# Shaping a nanobody against RimM

A tryptophan stands out in this binding site on RimM, a ribosome maturation factor from Actinomycetota, amid a mix of hydrophobic and acidic side chains. The binder is a nanobody, and each round mutates the best design so far, called the template. All structures and outcomes here are computed, not measured.

Target: MKLLEVARIGKAHGLKGEVSVHLISNVSERVESGSVLYLKDEREMLVKSSKQHKQHHLVLFEGVESRTAADALVGELLFGLPIDDSEIMWAHELIGSSVLDGDGTTIGEVVAIETNPASDLLVLKGGAMIPLTFVVEQKDRMILVDIPHGLLEEGTNED

Starting nanobody: QVQLQESGGGLVQPGGSLRLSCAASGFTLSDYPTYWVRQAPEKGLEWVSTIQWGGSNTYYKDSVKGRFTVSRDNAKNTLYLQMNSLKPEDAAQYYCATLQSGPFYYRVYRGQGTQVTVSS

Structure prediction before any mutation:
Amino acid sequence: MKLLEVARIGKAHGLKGEVSVHLISNVSERVESGSVLYLKDEREMLVKSSKQHKQHHLVLFEGVESRTAADALVGELLFGLPIDDSEIMWAHELIGSSVLDGDGTTIGEVVAIETNPASDLLVLKGGAMIPLTFVVEQKDRMILVDIPHGLLEEGTNED
Amino acid sequence: QVQLQESGGGLVQPGGSLRLSCAASGFTLSDYPTYWVRQAPEKGLEWVSTIQWGGSNTYYKDSVKGRFTVSRDNAKNTLYLQMNSLKPEDAAQYYCATLQSGPFYYRVYRGQGTQVTVSS
Repeated sequence: MKLLEVARIGKAHGLKGEVSVHLISNVSERVESGSVLYLKDEREMLVKSSKQHKQHHLVLFEGVESRTAADALVGELLFGLPIDDSEIMWAHELIGSSVLDGDGTTIGEVVAIETNPASDLLVLKGGAMIPLTFVVEQKDRMILVDIPHGLLEEGTNED
Repeated sequence: QVQLQESGGGLVQPGGSLRLSCAASGFTLSDYPTYWVRQAPEKGLEWVSTIQWGGSNTYYKDSVKGRFTVSRDNAKNTLYLQMNSLKPEDAAQYYCATLQSGPFYYRVYRGQGTQVTVSS
């Protein structure tokens, strides 16, 4: 898959492994918590936390837990997949979102995401659970689902 | 690299049948939820059918129950959708999809799709 240059790593910051990250692209979502970026050798770099600081972001990557590890990354370019944001659903954006059916009727609000071997589940206020595979669109604070009849019968999510 | 490639679409008369295939590479199909969605012209994306991990649970949109069957061949790493008794309202671009999770996000992978046209 073709990777695009999206940022560069500047200086190590502090003693816990944070680095400054300077965006090359105008898509700041690429450095939000949960983003996956790549080094030139295609090693995955998962963003654990990110905060904006002046003209760059202070980013902590998974597995980069010391100043020494952070120093080893100084000067590296970060790459991202050429993707439409509509194919990624961030957990922190899913929680608190309103869930709508195909007619635009509000079904409920997401209060949690529950891990499940078959498919992870949106947990709605009131206890309803919707497998994420039924999500057809996520935008802003709204989640559109297309679900089989009977899935959302009050508090029953058996089988 | 995760890739999905749909095939088997085409032109069929009402009442006819088609079998769609989705060849997967870069991951083991049975390790993730996999499903079919479709999009008709000027309409939003619709969920059609899901086969869950392990293959024992299948789900269908109400309008296709009894006519469509989702299945998986783990040896070929391929998802299928058998579509019988096709109706004009089934005409759409059909995509297979898989949902994969990271620590803080979920990503939907979809192929380029295959066109199903139902006309007399």

Numbering is sequential along each chain and follows no antibody scheme.

## 1. CDR1 and CDR3 together

Tyr35→Phe, Pro103→Leu, Tyr106→Leu and Val108→Asp appear to impair predicted binding severely. In the template, Tyr106 rests against the target's Met89, Leu94, Ile113 and Leu132 and hydrogen-bonds to Asp120. Leucine lacks both its ring and its hydroxyl, a plausible cost, but no reliable pose emerges and any of the mutations could contribute.

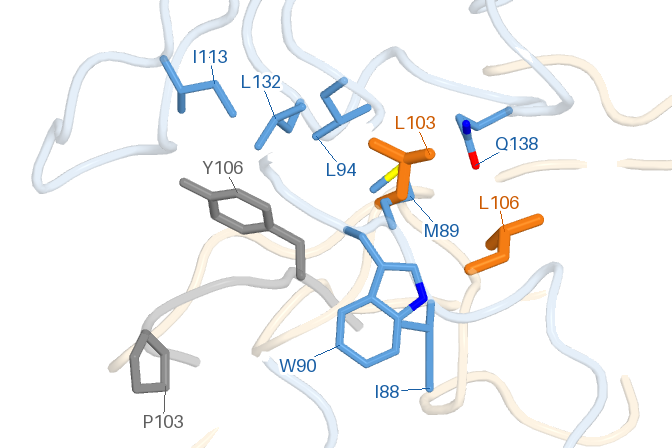
Tyr106→Leu and Pro103→Leu are overlaid on the template's pose near target Met89, Trp90 and Leu94, with old side chains gray, new ones orange and target residues blue. Dashes in these pictures mark polar contacts in a single prediction; some don't hold up in repeat predictions, and the text doesn't count them.

## 2. Rings and a branched side chain

With Tyr35→His, Tyr106→Phe and Val108→Ile, the modelled interaction suffers greatly. The variant cannot be placed with confidence. Phenylalanine keeps the ring but cannot donate the hydrogen bond to target Asp120, while histidine may disturb the packing against target Thr133.

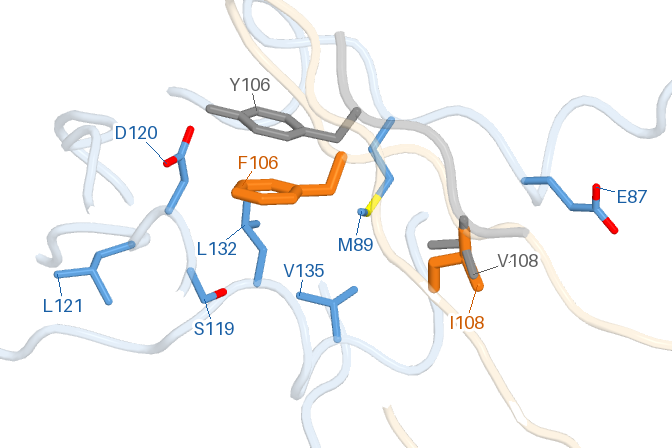
Tyr106→Phe and Val108→Ile are overlaid near target Glu87, Met89 and Asp120.

## 3. Along CDR2

The Gln52→Glu, Trp53→Ala and Tyr59→Asn variant gains predicted affinity and becomes the template. Glu52 still leans on target Ala118, whereas Ala53 only grazes it, and Asn59 gives up the contact with target Phe134. These contacts do not explain the gain.

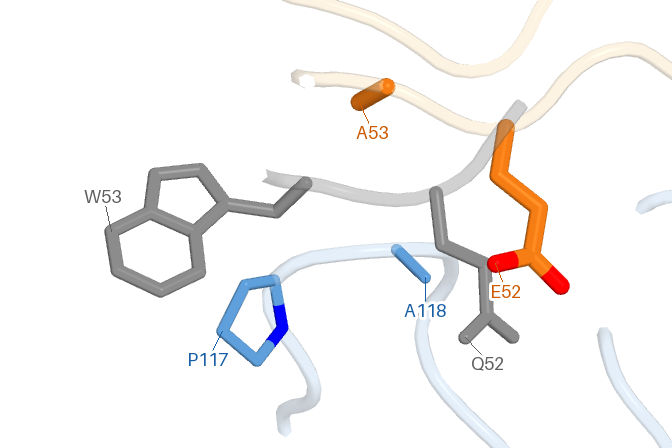
Trp53→Ala and Gln52→Glu appear beside target Pro117 and Ala118.

## 4. Position 33

Against RimM, the Pro33→Met variant is predicted to bind far worse than the template. This CDR1 proline nestles against target Ser119 and Thr133, and methionine yields no dependable pose. The spot may need proline's compact shape or its restraint on the backbone.

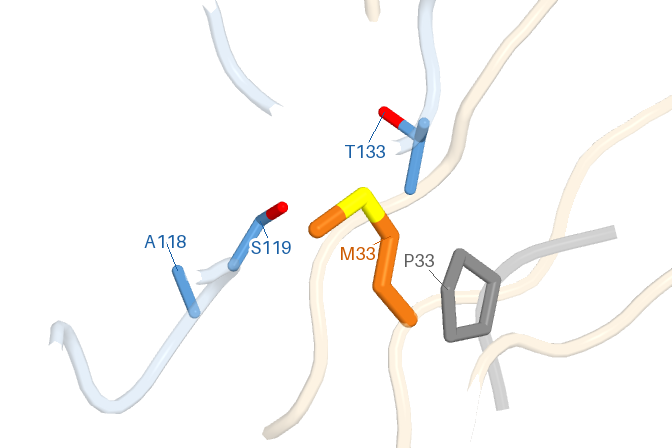
Pro33→Met is shown with target Ala118, Ser119 and Thr133.

## 5. Hydrophobic substitutions

Think of Ala53→Ile, Leu99→Trp and Tyr106→Met as a large downgrade to predicted binding. The template's Leu99 lies against target Leu132 and Thr133, where tryptophan may be too bulky, and methionine cannot copy Tyr106's side-chain hydrogen bond. With the pose uncertain, both explanations are tentative.

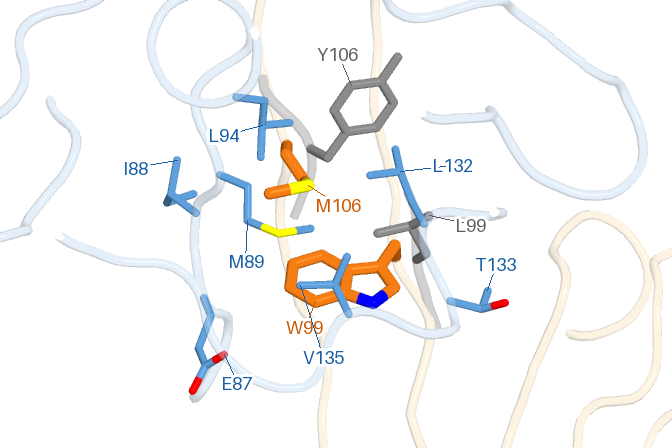
Tyr106→Met and Leu99→Trp are overlaid near target Met89, Leu132 and Thr133.

## 6. Position 102

Gly102→Tyr appears to improve computed binding and is carried forward. Neither residue makes a lasting target contact, so contacts offer no explanation. Replacing a flexible glycine might help CDR3 hold its shape.

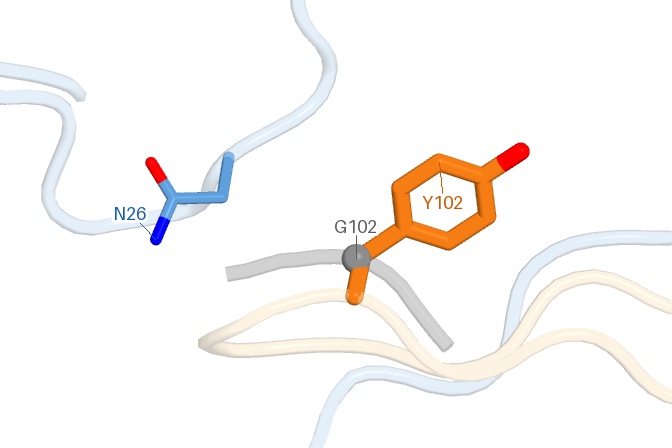
Gly102→Tyr is shown near target Asn26, with the old binder laid onto the new pose.

## 7. Across CDR3

With Leu99→Ile, Phe104→Ser, Tyr106→Glu and Tyr109→Glu, the predicted interaction suffers heavily, and no trustworthy pose remains. In the template's arrangement, Glu106 would face hydrophobic target residues and the like-charged Asp120, probably a poor home for a carboxylate.

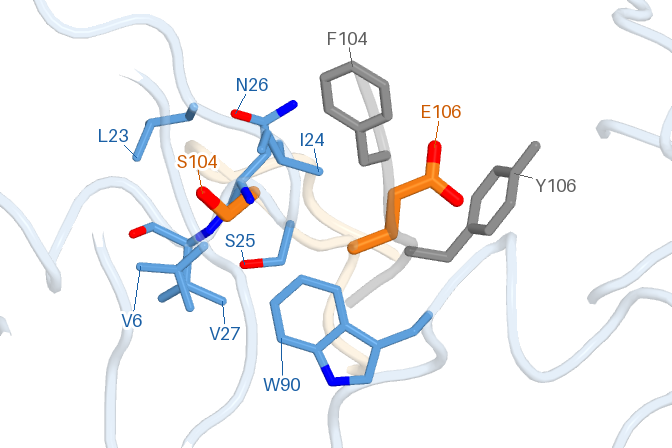
Tyr106→Glu and Phe104→Ser are overlaid with target Asn26, Val27 and Trp90.

## 8. Side-chain sizes

The Ala53→Leu, Phe104→Tyr, Tyr105→Gly and Val108→Ile variant loses predicted affinity. Positions 104 and 108 keep their hydrogen bonds to target Ala91 and Glu87, which use only backbone atoms. Glycine, however, removes Tyr105's packing against target Ile88 and Trp90, and Tyr106 stops pressing on target Met89. These losses may outweigh the new contacts that Leu53, Tyr102 and Ile108 make with target Ala118, Trp90 and Met89, respectively.

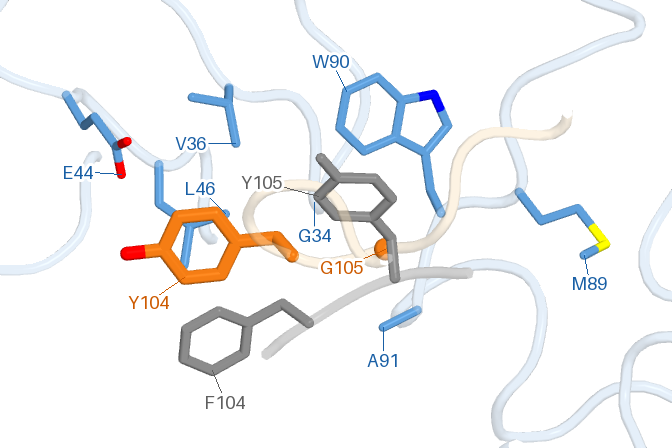
Phe104→Tyr and Tyr105→Gly appear with target Met89, Trp90 and Ala91.

## 9. A mutation in each CDR

Against RimM, the Tyr35→His, Thr50→Tyr and Val108→Asn variant is expected to bind far worse than the template. His35 still meets target Thr133, Asn108 keeps the backbone bond to target Glu87, and Tyr50 adds packing against target Thr133 and Phe134. Yet the nanobody shifts, and its framework Asp62 loses a hydrogen bond to target His149. The added bulk may be displacing the binder.

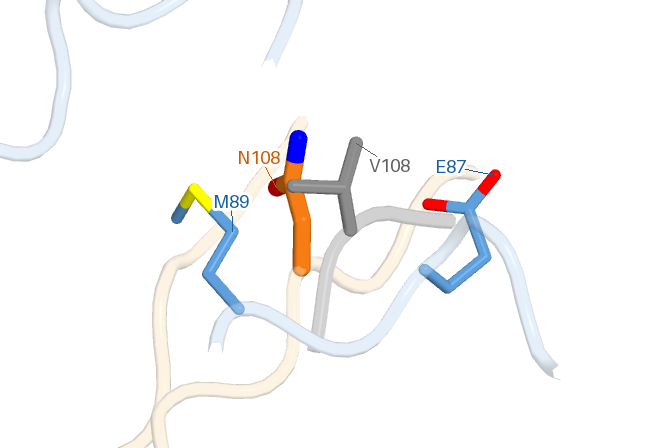
Val108→Asn is drawn beside target Glu87 and Met89.

## 10. An amide in CDR1

Think of Pro33→Asn as a downgrade to modelled binding. Asparagine keeps target Thr133 but trades Ser119 for Ala118. The pose moves, costing Glu52 and Leu99 their packing against target Ala118 and Thr133, and Asp62 its hydrogen bond. Together with round 4, this suggests that proline helps seat the whole nanobody.

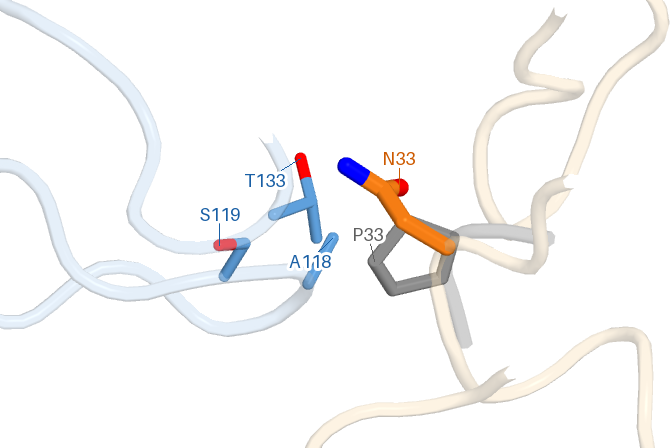
Pro33→Asn is shown with target Ala118, Ser119 and Thr133.

## 11. Three ring-bearing residues

Pro33→Leu, Tyr35→Ala and Tyr106→Thr appear to impair predicted binding sharply, leaving the pose unresolved. They replace both CDR1 residues that touch target Thr133, and threonine is probably too short to span the patch Tyr106 covers.

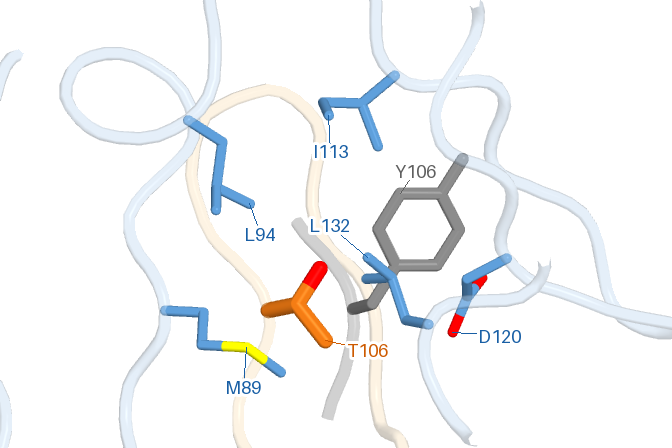
Tyr106→Thr appears among target Met89, Leu94, Ile113, Asp120 and Leu132.

## 12. CDR2 and CDR3 together

With Asn57→Ile, Asn59→Tyr, Ser101→Asn and Tyr109→Arg, the predicted interaction benefits, and all four enter the template. The restored Tyr59 lies against target Phe134, while Arg109 forms a salt bridge with target Glu29. Tyr102 now hydrogen-bonds to target Glu32, and Tyr105 to the target backbone at Ser28 and Glu29. Ile57 makes no stable contact, and Asn101 only brushes target Asp120. Aromatic packing and charge pairing plausibly help, though neither is isolated here.

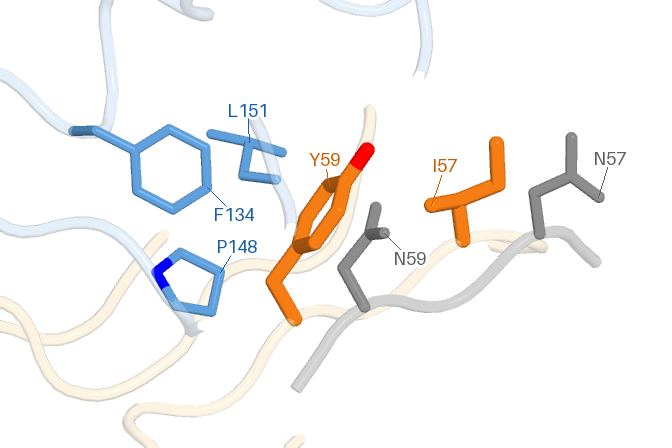
Asn59→Tyr and Asn57→Ile appear with target Phe134, Pro148 and Leu151.

## 13. Position 59

The Tyr59→Asp variant loses computed affinity. Aspartate hardly reaches target Phe134, and Arg107 and Val108 lose packing against target Ile83 and Glu87, although Asn101 gains a hydrogen bond to target Asp120. A ring probably suits this hydrophobic spot better than a charge. Round 3 advanced with asparagine here, so tyrosine is not indispensable.

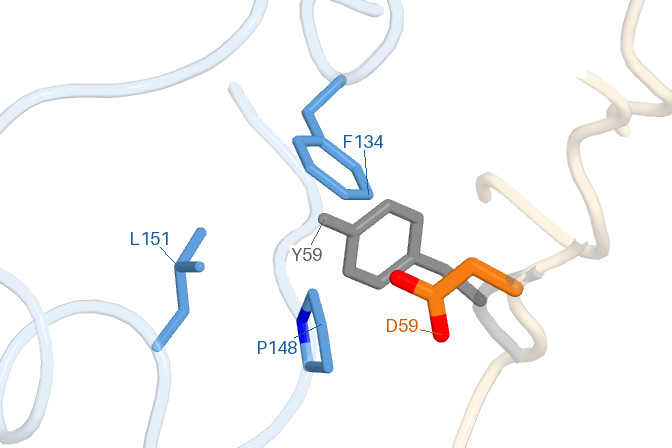
Tyr59→Asp is drawn with target Phe134, Pro148 and Leu151.

## 14. Three CDR3 neighbors

Against RimM, the Tyr105→Asn, Tyr106→Trp and Arg107→Gln variant is predicted to be a much poorer binder than the template. No convincing pose is found. Asparagine removes the ring that meets target Val27, Ile88 and Trp90, tryptophan may overfill Tyr106's place, and neutral glutamine cannot make Arg107's salt bridges to target Glu29 and Glu87.

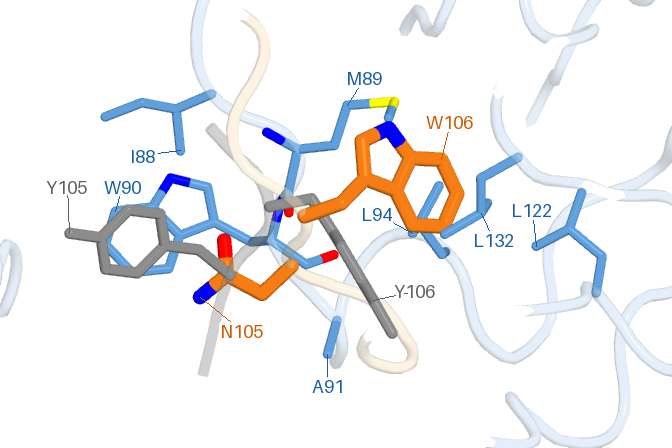
Tyr106→Trp and Tyr105→Asn are overlaid near target Ile88, Met89 and Trp90.

## 15. Small and uncharged residues

Think of Glu52→Asn, Ala53→Ser, Pro103→Ala and Arg109→Asn as a steep downgrade to expected binding. Contacts at 52 and 53 persist, and position 103 loses only a faint touch. Asn109 forfeits the salt bridge, while Tyr102 lets go of target Glu29 and Glu32. These losses seem the likelier cause, despite new packing by Ile57 and Arg107 against target Asp159 and Ile88.

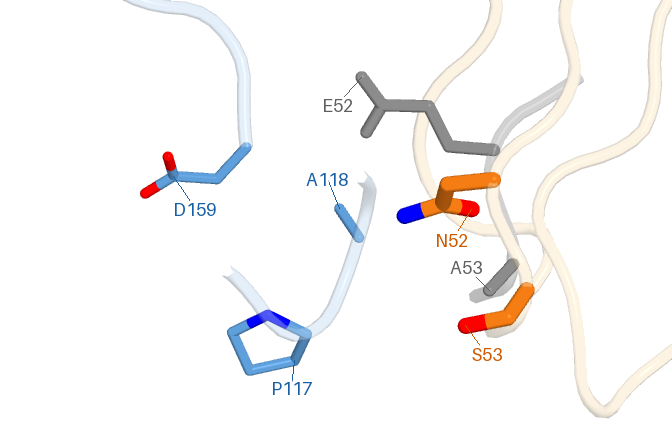
Glu52→Asn and Ala53→Ser appear with target Pro117, Ala118 and Asp159.

## What RimM asks of a binder

The best design comes from round 12, with a confidently modelled interface and far better predicted binding than the start. It carries Gln52→Glu, Trp53→Ala, Asn57→Ile, Ser101→Asn, Gly102→Tyr and Tyr109→Arg.

Final nanobody: QVQLQESGGGLVQPGGSLRLSCAASGFTLSDYPTYWVRQAPEKGLEWVSTIEAGGSITYYKDSVKGRFTVSRDNAKNTLYLQMNSLKPEDAAQYYCATLQNYPFYYRVRRGQGTQVTVSS

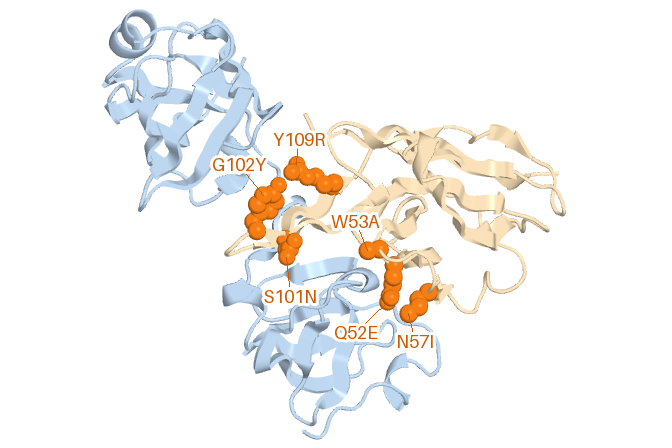
The final complex shows the target in pale blue, the binder in pale orange and side chains that differ from the start as orange spheres.

The predictions favor a CDR3 whose backbone at 104, 106 and 108 pairs with target Ala91, Met89 and Glu87, with tyrosines at 105 and 106 supplying both packing and hydrogen bonds. Every variant lacking Tyr106 fares far worse, though each carries other mutations too. Tyrosine is preferred over glycine at 102, and arginines at 107 and 109 complement the target's glutamates.

Around target Thr133 and Phe134, the predictions favor proline at 33 and tyrosine over aspartate at 59. Tyr35, Thr50 and Leu99 look worth keeping, although none is changed alone, while the framework contacts of Trp47, Lys61 and Asp62 go untested. The models argue against crowding this region, placing acids against hydrophobic patches and stripping CDR3 of its tyrosines.